# Nanobody edits against a PadR family regulator

The target is a PadR family transcriptional regulator from Pseudomonadota.

Target sequence: MTSAEAHVKKFRKELHSGIAAMVLLALLERTGDEMYGYQIAKEIGAKAGGASFLKQGAIYPVLRSLHAAGLLSSRVEVSMSGPPRRYYAISTLGREALETWRVVWADLRGFVDALVEPGGSRG

Starting nanobody, numbered sequentially along the chain: EVQLVESGGGLVQPGRSLTLSCAASGSIDIDDWMGWYRQAPGKQRELVAAIDDLTPVYADSVKGRFTISRDNAKNSIYLQMNSLRPEDTALYYCARHEYSNPDHSYWGQGTQVTVSS

Here is the predicted structure of the unmutated complex.
Amino acid sequence: MTSAEAHVKKFRKELHSGIAAMVLLALLERTGDEMYGYQIAKEIGAKAGGASFLKQGAIYPVLRSLHAAGLLSSRVEVSMSGPPRRYYAISTLGREALETWRVVWADLRGFVDALVEPGGSRG
Amino acid sequence: EVQLVESGGGLVQPGRSLTLSCAASGSIDIDDWMGWYRQAPGKQRELVAAIDDLTPVYADSVKGRFTISRDNAKNSIYLQMNSLRPEDTALYYCARHEYSNPDHSYWGQGTQVTVSS
């Protein structure tokens, strides 16, 4: 692995880590339904269009953290034919948090784009 | 490859208790569901109890009598079986269900529990 490749890999990981919670809340709000972890991973993969913003293994710690913070609710479904499944849904507090996070993200995106875009034009 | 080894089965009288143990040969992800299943002669294998990092779940037939627990440091789960009944007689299997691929499961060889007078 070249030094340049190593720096891109590190940057991508840090970027994904910083936005994972917002992306997961937004996905759950958008679908309007509860989803279990495997479904969530598949939906993110599909929406990314092949870009690897969140790896499947990386979403579970974030879901657990969001649930512990009260931003997700969960229930466990017991199956007679297979393993139990933990379903997540965005909570009322999660929806409130996401509204605020969207504002923070919009401001940050505007700042970052103004600084890192070549030319820095509005167009 | 992770292997699962059950122990603690045996012959006991109704009303008595047993503790089953299941040790994994390698590291188990805290997000995996670990569980106990049982199969009596002529019956389909059924879930007894399962646990992820947060929540134990139980089959209705064992609620209040059985308790599942998990020790992540030892890569082990346990099933405390109290107030055993003849209907609990079965081969008990430990299972691990991968969180990243829920169709992929690992199974132990089973430990026999027999509840008889």

All structures and outcomes here are computed predictions, and none has been tested experimentally.

1. H to F at position 97 and P to V at position 102, both in CDR3, are together predicted to be harmful. In the starting design, H97 rests on target P83 and P102 on target Y38. The mutant cannot be placed reliably on the target, so contacts do not explain the loss. The starting design remains the running best.

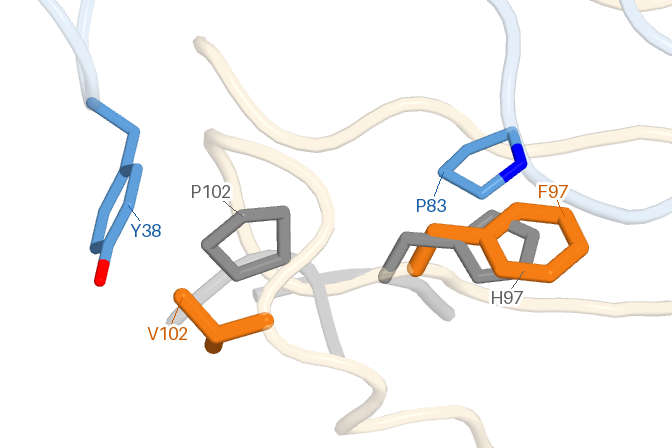
H to F at position 97 and P to V at position 102 near target Y38 and P83, with old side chains gray, new ones orange and target residues blue. These views use one predicted model apiece and draw its polar contacts as dashes; the description keeps to bonds found in a majority of the models.

2. With I to V at position 30 (CDR1) and S to T at position 100 (CDR3), predicted affinity is about unchanged. Position 30 grazes target R64 either way. T100 keeps serine's faint contacts with target Y38, Q56 and Y60 and also brushes G57. These conservative edits at the edge of the interface are not kept.

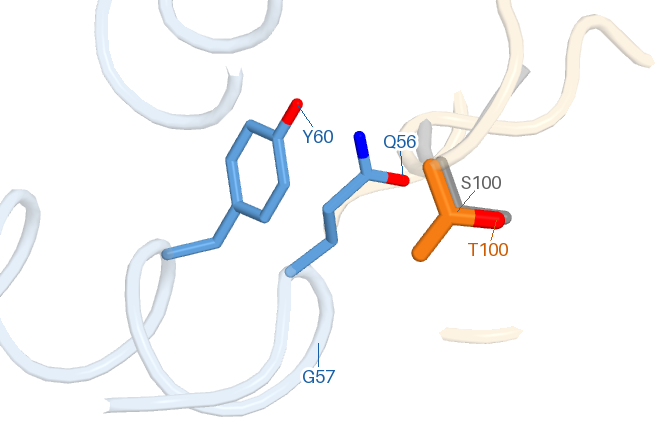
S to T at position 100, with target Q56, G57 and Y60.

3. D to N at position 31 (CDR1) and P to A at position 102 are predicted to be harmless, and are not carried forward. N31 still lies against target Y60, but a hydrogen bond replaces the salt bridge to target R64, suggesting that a neutral polar partner can serve here. A102 largely lets go of target Y38. Elsewhere, binder Y37 and D53 gain contact with target S81 and R64 respectively, while binder T55 leaves target V76.

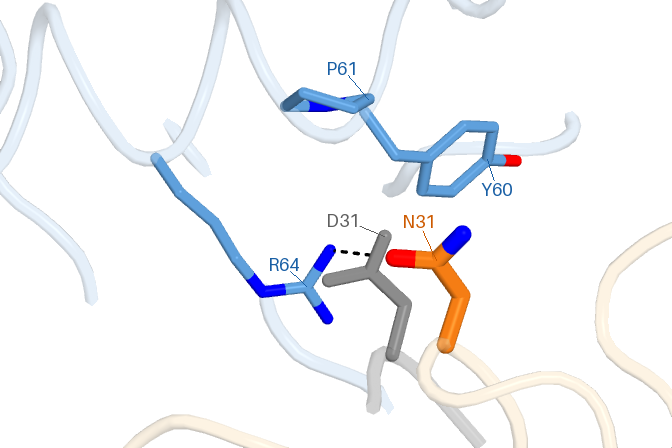
D to N at position 31, with target Y60, P61 and R64.

4. D to E at position 53 (CDR2) comes out level in the prediction. D53 hardly reaches target R64, whereas the longer glutamate lies against it and forms a salt bridge. This may add little because binder D31 already pairs with that arginine. The running best stays as it is.

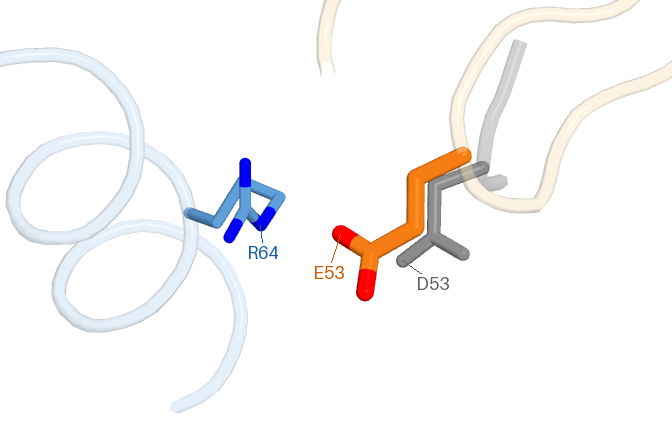
D to E at position 53, with target R64.

5. T to G at position 55 (CDR2) and H to F at position 97 are expected to leave affinity much the same. Glycine gives up threonine's contact with target V76 and its hydrogen bond to target R86, while F97 sits on target P83 as histidine does. New contacts may compensate: binder L47, D53 and L54 meet target V78, R64 and Y88 respectively. The mutant is set aside.

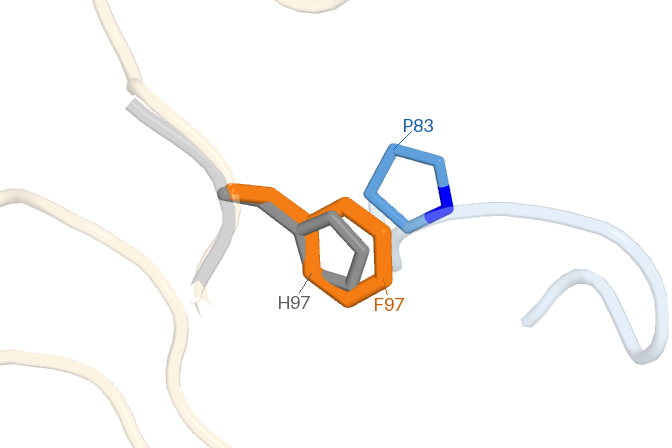
H to F at position 97, with target P83.

6. With Y to S at position 99 (CDR3), predicted affinity increases. Tyrosine simply leans on target Y60, while serine keeps that contact and adds a backbone hydrogen bond to it. The smaller side chain probably lets the loop settle into a position where this bond can form. This mutant becomes the running best.

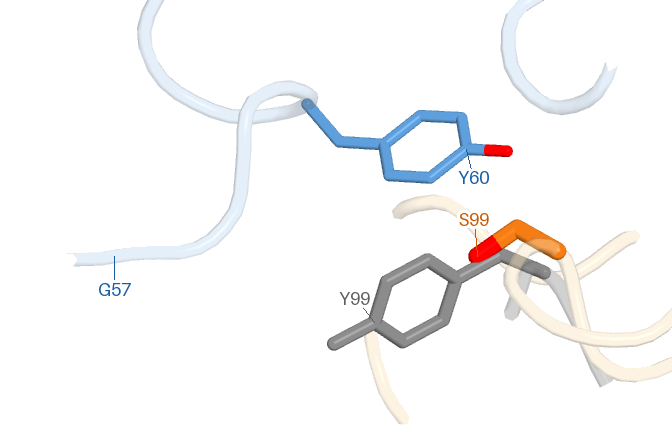
Y to S at position 99, with target G57 and Y60.

7. S to T at position 100, now alone, is predicted to be neutral. Serine skims target Y38 and Y60, whereas threonine rests against target Q56 and makes a backbone hydrogen bond with it. The added contacts bring no evident benefit, and the edit is dropped.

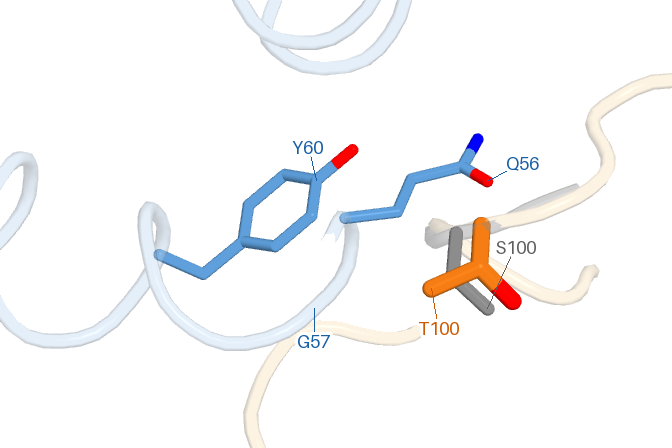
S to T at position 100, with target Q56, G57 and Y60.

8. The mutant with V to M at position 57 (CDR2) and S to F at position 99 is expected to be a much weaker binder. In the running best, V57 fits against target V76, V78 and P84, and S99 has its backbone hydrogen bond to target Y60. Larger side chains might crowd either site, but the mutant has no dependable modelled placement to confirm this. Both edits are discarded.

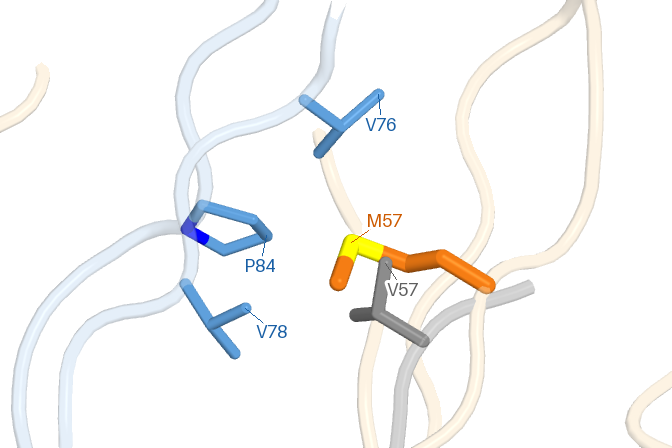
V to M at position 57, with target V76, V78 and P84.

9. I to D at position 30, D to I at position 31 and T to R at position 55 are expected to reduce affinity. Position 30 loses its light touch on target R64. Nonpolar I31 cannot form the salt bridge to that arginine and also leaves target Y60. R55 has a backbone hydrogen bond to target R86 but lacks threonine's contact with target V76. The losses at position 31 are a plausible cause, though not isolated, and none of the edits is kept.

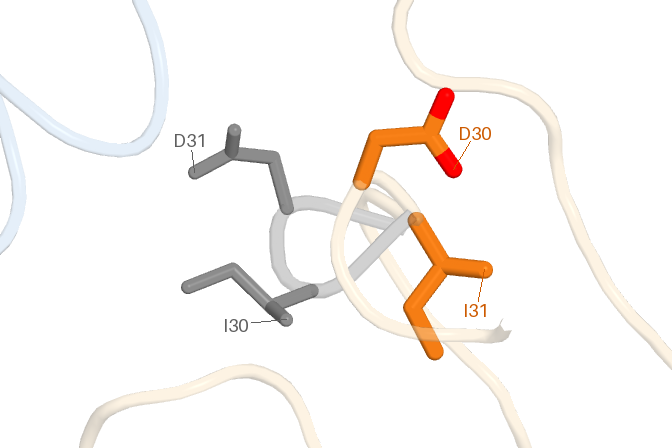
D to I at position 31 and I to D at position 30, with the old binder laid onto the new pose and no target residue close enough to draw.

10. D to A at position 53 with H to F at position 97 comes out ahead in the prediction. A53 settles against target R64, which aspartate only grazes, and F97 covers target G82 as well as P83. Binder L54 also reaches target R64, while binder T55 leaves target V76 and gains a backbone hydrogen bond to target R86. A nonpolar ring plausibly suits the glycine-proline loop, but mutants 1 and 5 carry F97 without a gain, so it cannot take the credit alone. Both edits join the running best.

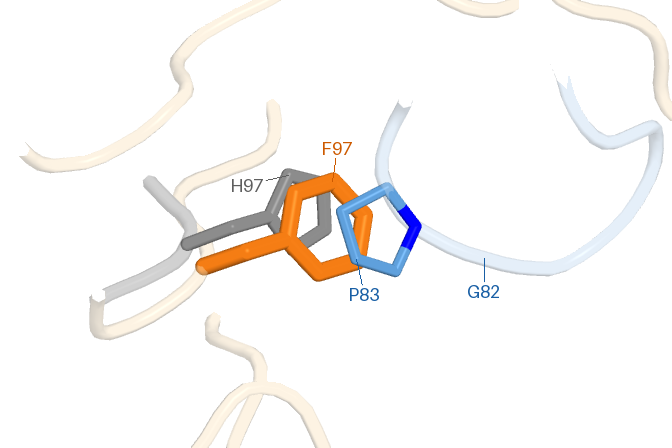
H to F at position 97, with target G82 and P83.

11. After W to Y at position 33 (CDR1), S to V at position 100 and P to Y at position 102, predicted affinity decreases. W33 spans target V76, P83 and P84 and hydrogen bonds to the P84 backbone, while the smaller tyrosine retains only the packing against P84. V100 meets target Q56, position 102 shifts from target Y38 to Y36 and P83, and binder A53 loses target R64. Losing tryptophan's broad ring and hydrogen bond is a likely explanation, although the other edits may contribute. The running best is unchanged.

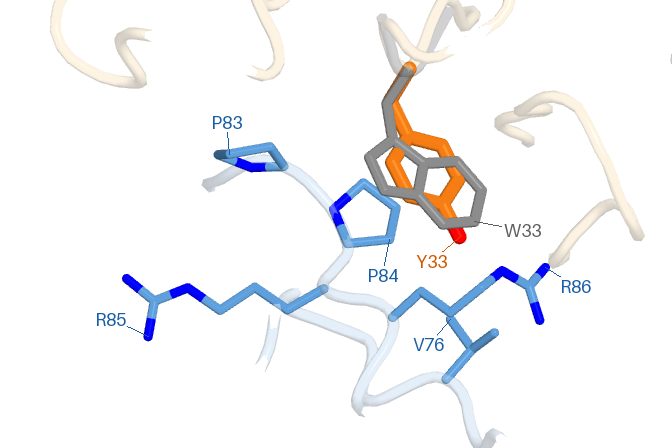
W to Y at position 33, with target V76, P83, P84, R85 and R86.

12. I to V at position 28 (CDR1), L to I at position 54 (CDR2) and T to G at position 55 are together predicted to be helpful. Position 28 has no lasting contact with the target in either form. I54 keeps leucine's contacts with target H67, R86 and Y88 but not R64, and G55 gives up the hydrogen bonds to target R86. The contacts do not explain the gain, though glycine might ease the shape of the loop. All three edits enter the running best.

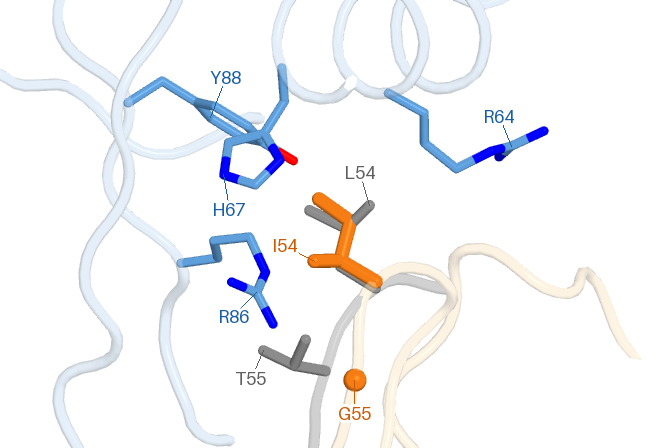
L to I at position 54 and T to G at position 55, with target R64, H67, R86 and Y88.

13. A mutant combining D to Y at position 31, I to V at position 54 and N to G at position 101 (CDR3) comes out behind in the prediction. Y31 lies on target Y60 and P61 but forfeits the salt bridge to R64. The shorter V54 holds target R86 while losing H67 and Y88, and position 101 still just brushes target Y38. Binder F97 and S100 gain contacts with target P84 and Q56, as binder A50 and A53 lose theirs with target P84 and R64. Either of the first two edits could account for the decline, and the mutant is not kept.

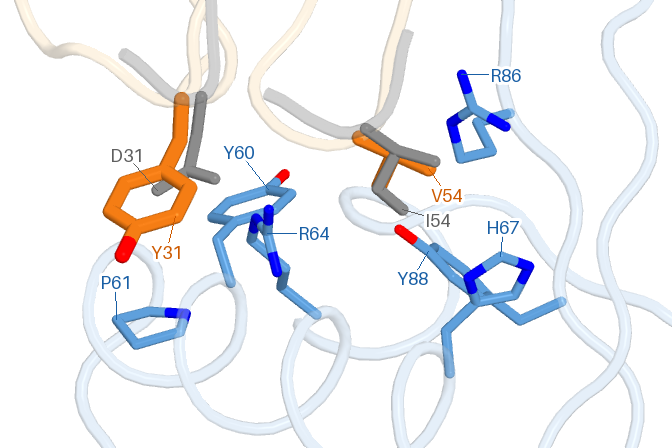
I to V at position 54 and D to Y at position 31, with target Y60, P61, R64, H67, R86 and Y88.

14. D to R at position 52 (CDR2), I to L at position 54 and G to F at position 55 are expected to reduce affinity sharply. No trustworthy arrangement of the complex emerges, so the new contacts are unknown. In the running best, D52 forms a salt bridge with target R86, and reversing its charge probably creates repulsion. Bulky F55 may crowd the same area, whereas leucine at position 54 is tolerated in earlier designs. The edits are dropped.

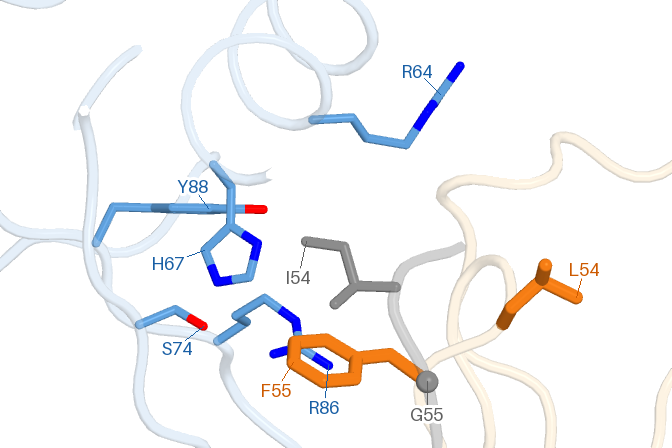
I to L at position 54 and G to F at position 55, with the mutant laid onto the earlier design's pose beside target R64, H67, S74, R86 and Y88.

15. I to V at position 30 and I to N at position 54 give what is expected to be a weaker binder. V30 only skims target R64, where isoleucine now makes firm contact. N54 stays against target R86 and hydrogen bonds to it but loses H67 and Y88, and binder V57 slips off target V78. Since V30 is tolerated in mutant 2, the loss of nonpolar contact at position 54 is the likelier cause. Neither edit is kept.

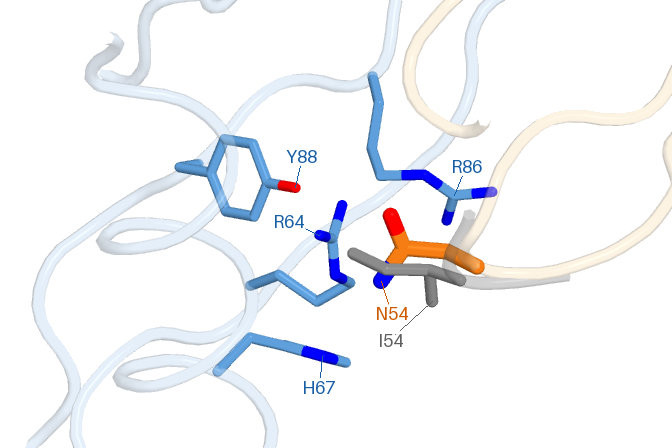
I to N at position 54, with target R64, H67, R86 and Y88.

16. S to T at position 100, made on the current running best, leaves predicted affinity about where it is. Serine lightly touches target Y38, while threonine again lies against target Q56 with a backbone hydrogen bond. As in mutant 7, this contact seems to add little, and serine stays.

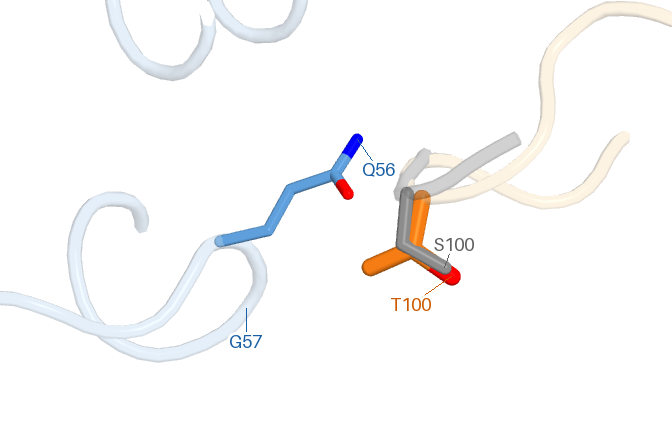
S to T at position 100, with target Q56 and G57.

The best design overall is mutant 12: EVQLVESGGGLVQPGRSLTLSCAASGSVDIDDWMGWYRQAPGKQRELVAAIDAIGPVYADSVKGRFTISRDNAKNSIYLQMNSLRPEDTALYYCARFESSNPDHSYWGQGTQVTVSS

It differs from the start by V28, A53, I54, G55, F97 and S99. It is expected to be a much stronger binder than the starting design, with moderate confidence in its modelled interface.

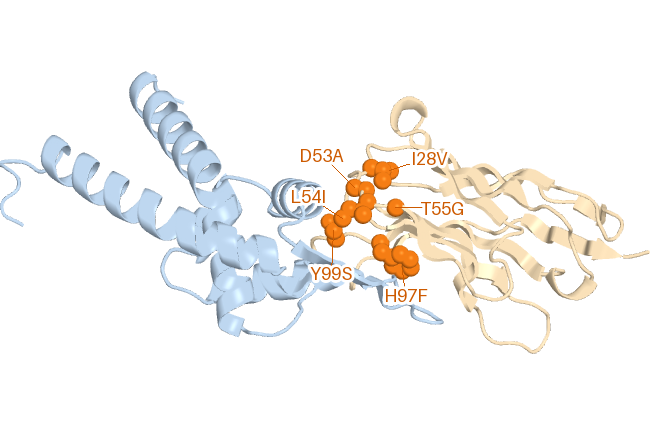
The whole final complex, with the target pale blue, the binder pale orange and side chains that differ from the start as orange spheres.

## What this target wants from a binder

The predictions favor polar partners for two target arginines: aspartate at binder position 52 for R86, and aspartate or asparagine at position 31 for R64. They also favor nonpolar cover for the target's strand and loop from V76 to P84, supplied by binder W33, L47, A50, V57 and F97. Binder W33 and Y37 add hydrogen bonds to that loop's backbone.

At binder position 54, the preference is for a nonpolar side chain long enough to reach target H67 and Y88, with isoleucine between small A53 and G55 in the best combination. Serine at position 99, against target Y60, is the only edit predicted to help on its own.

The predictions argue against arginine at binder position 52, isoleucine or tyrosine at 31, tyrosine at 33, valine or asparagine at 54, and added bulk at 55, 57 or 99, although most of these warnings rest on combined edits. Extra contact with target Q56 and a further salt bridge to target R64 bring no predicted gain.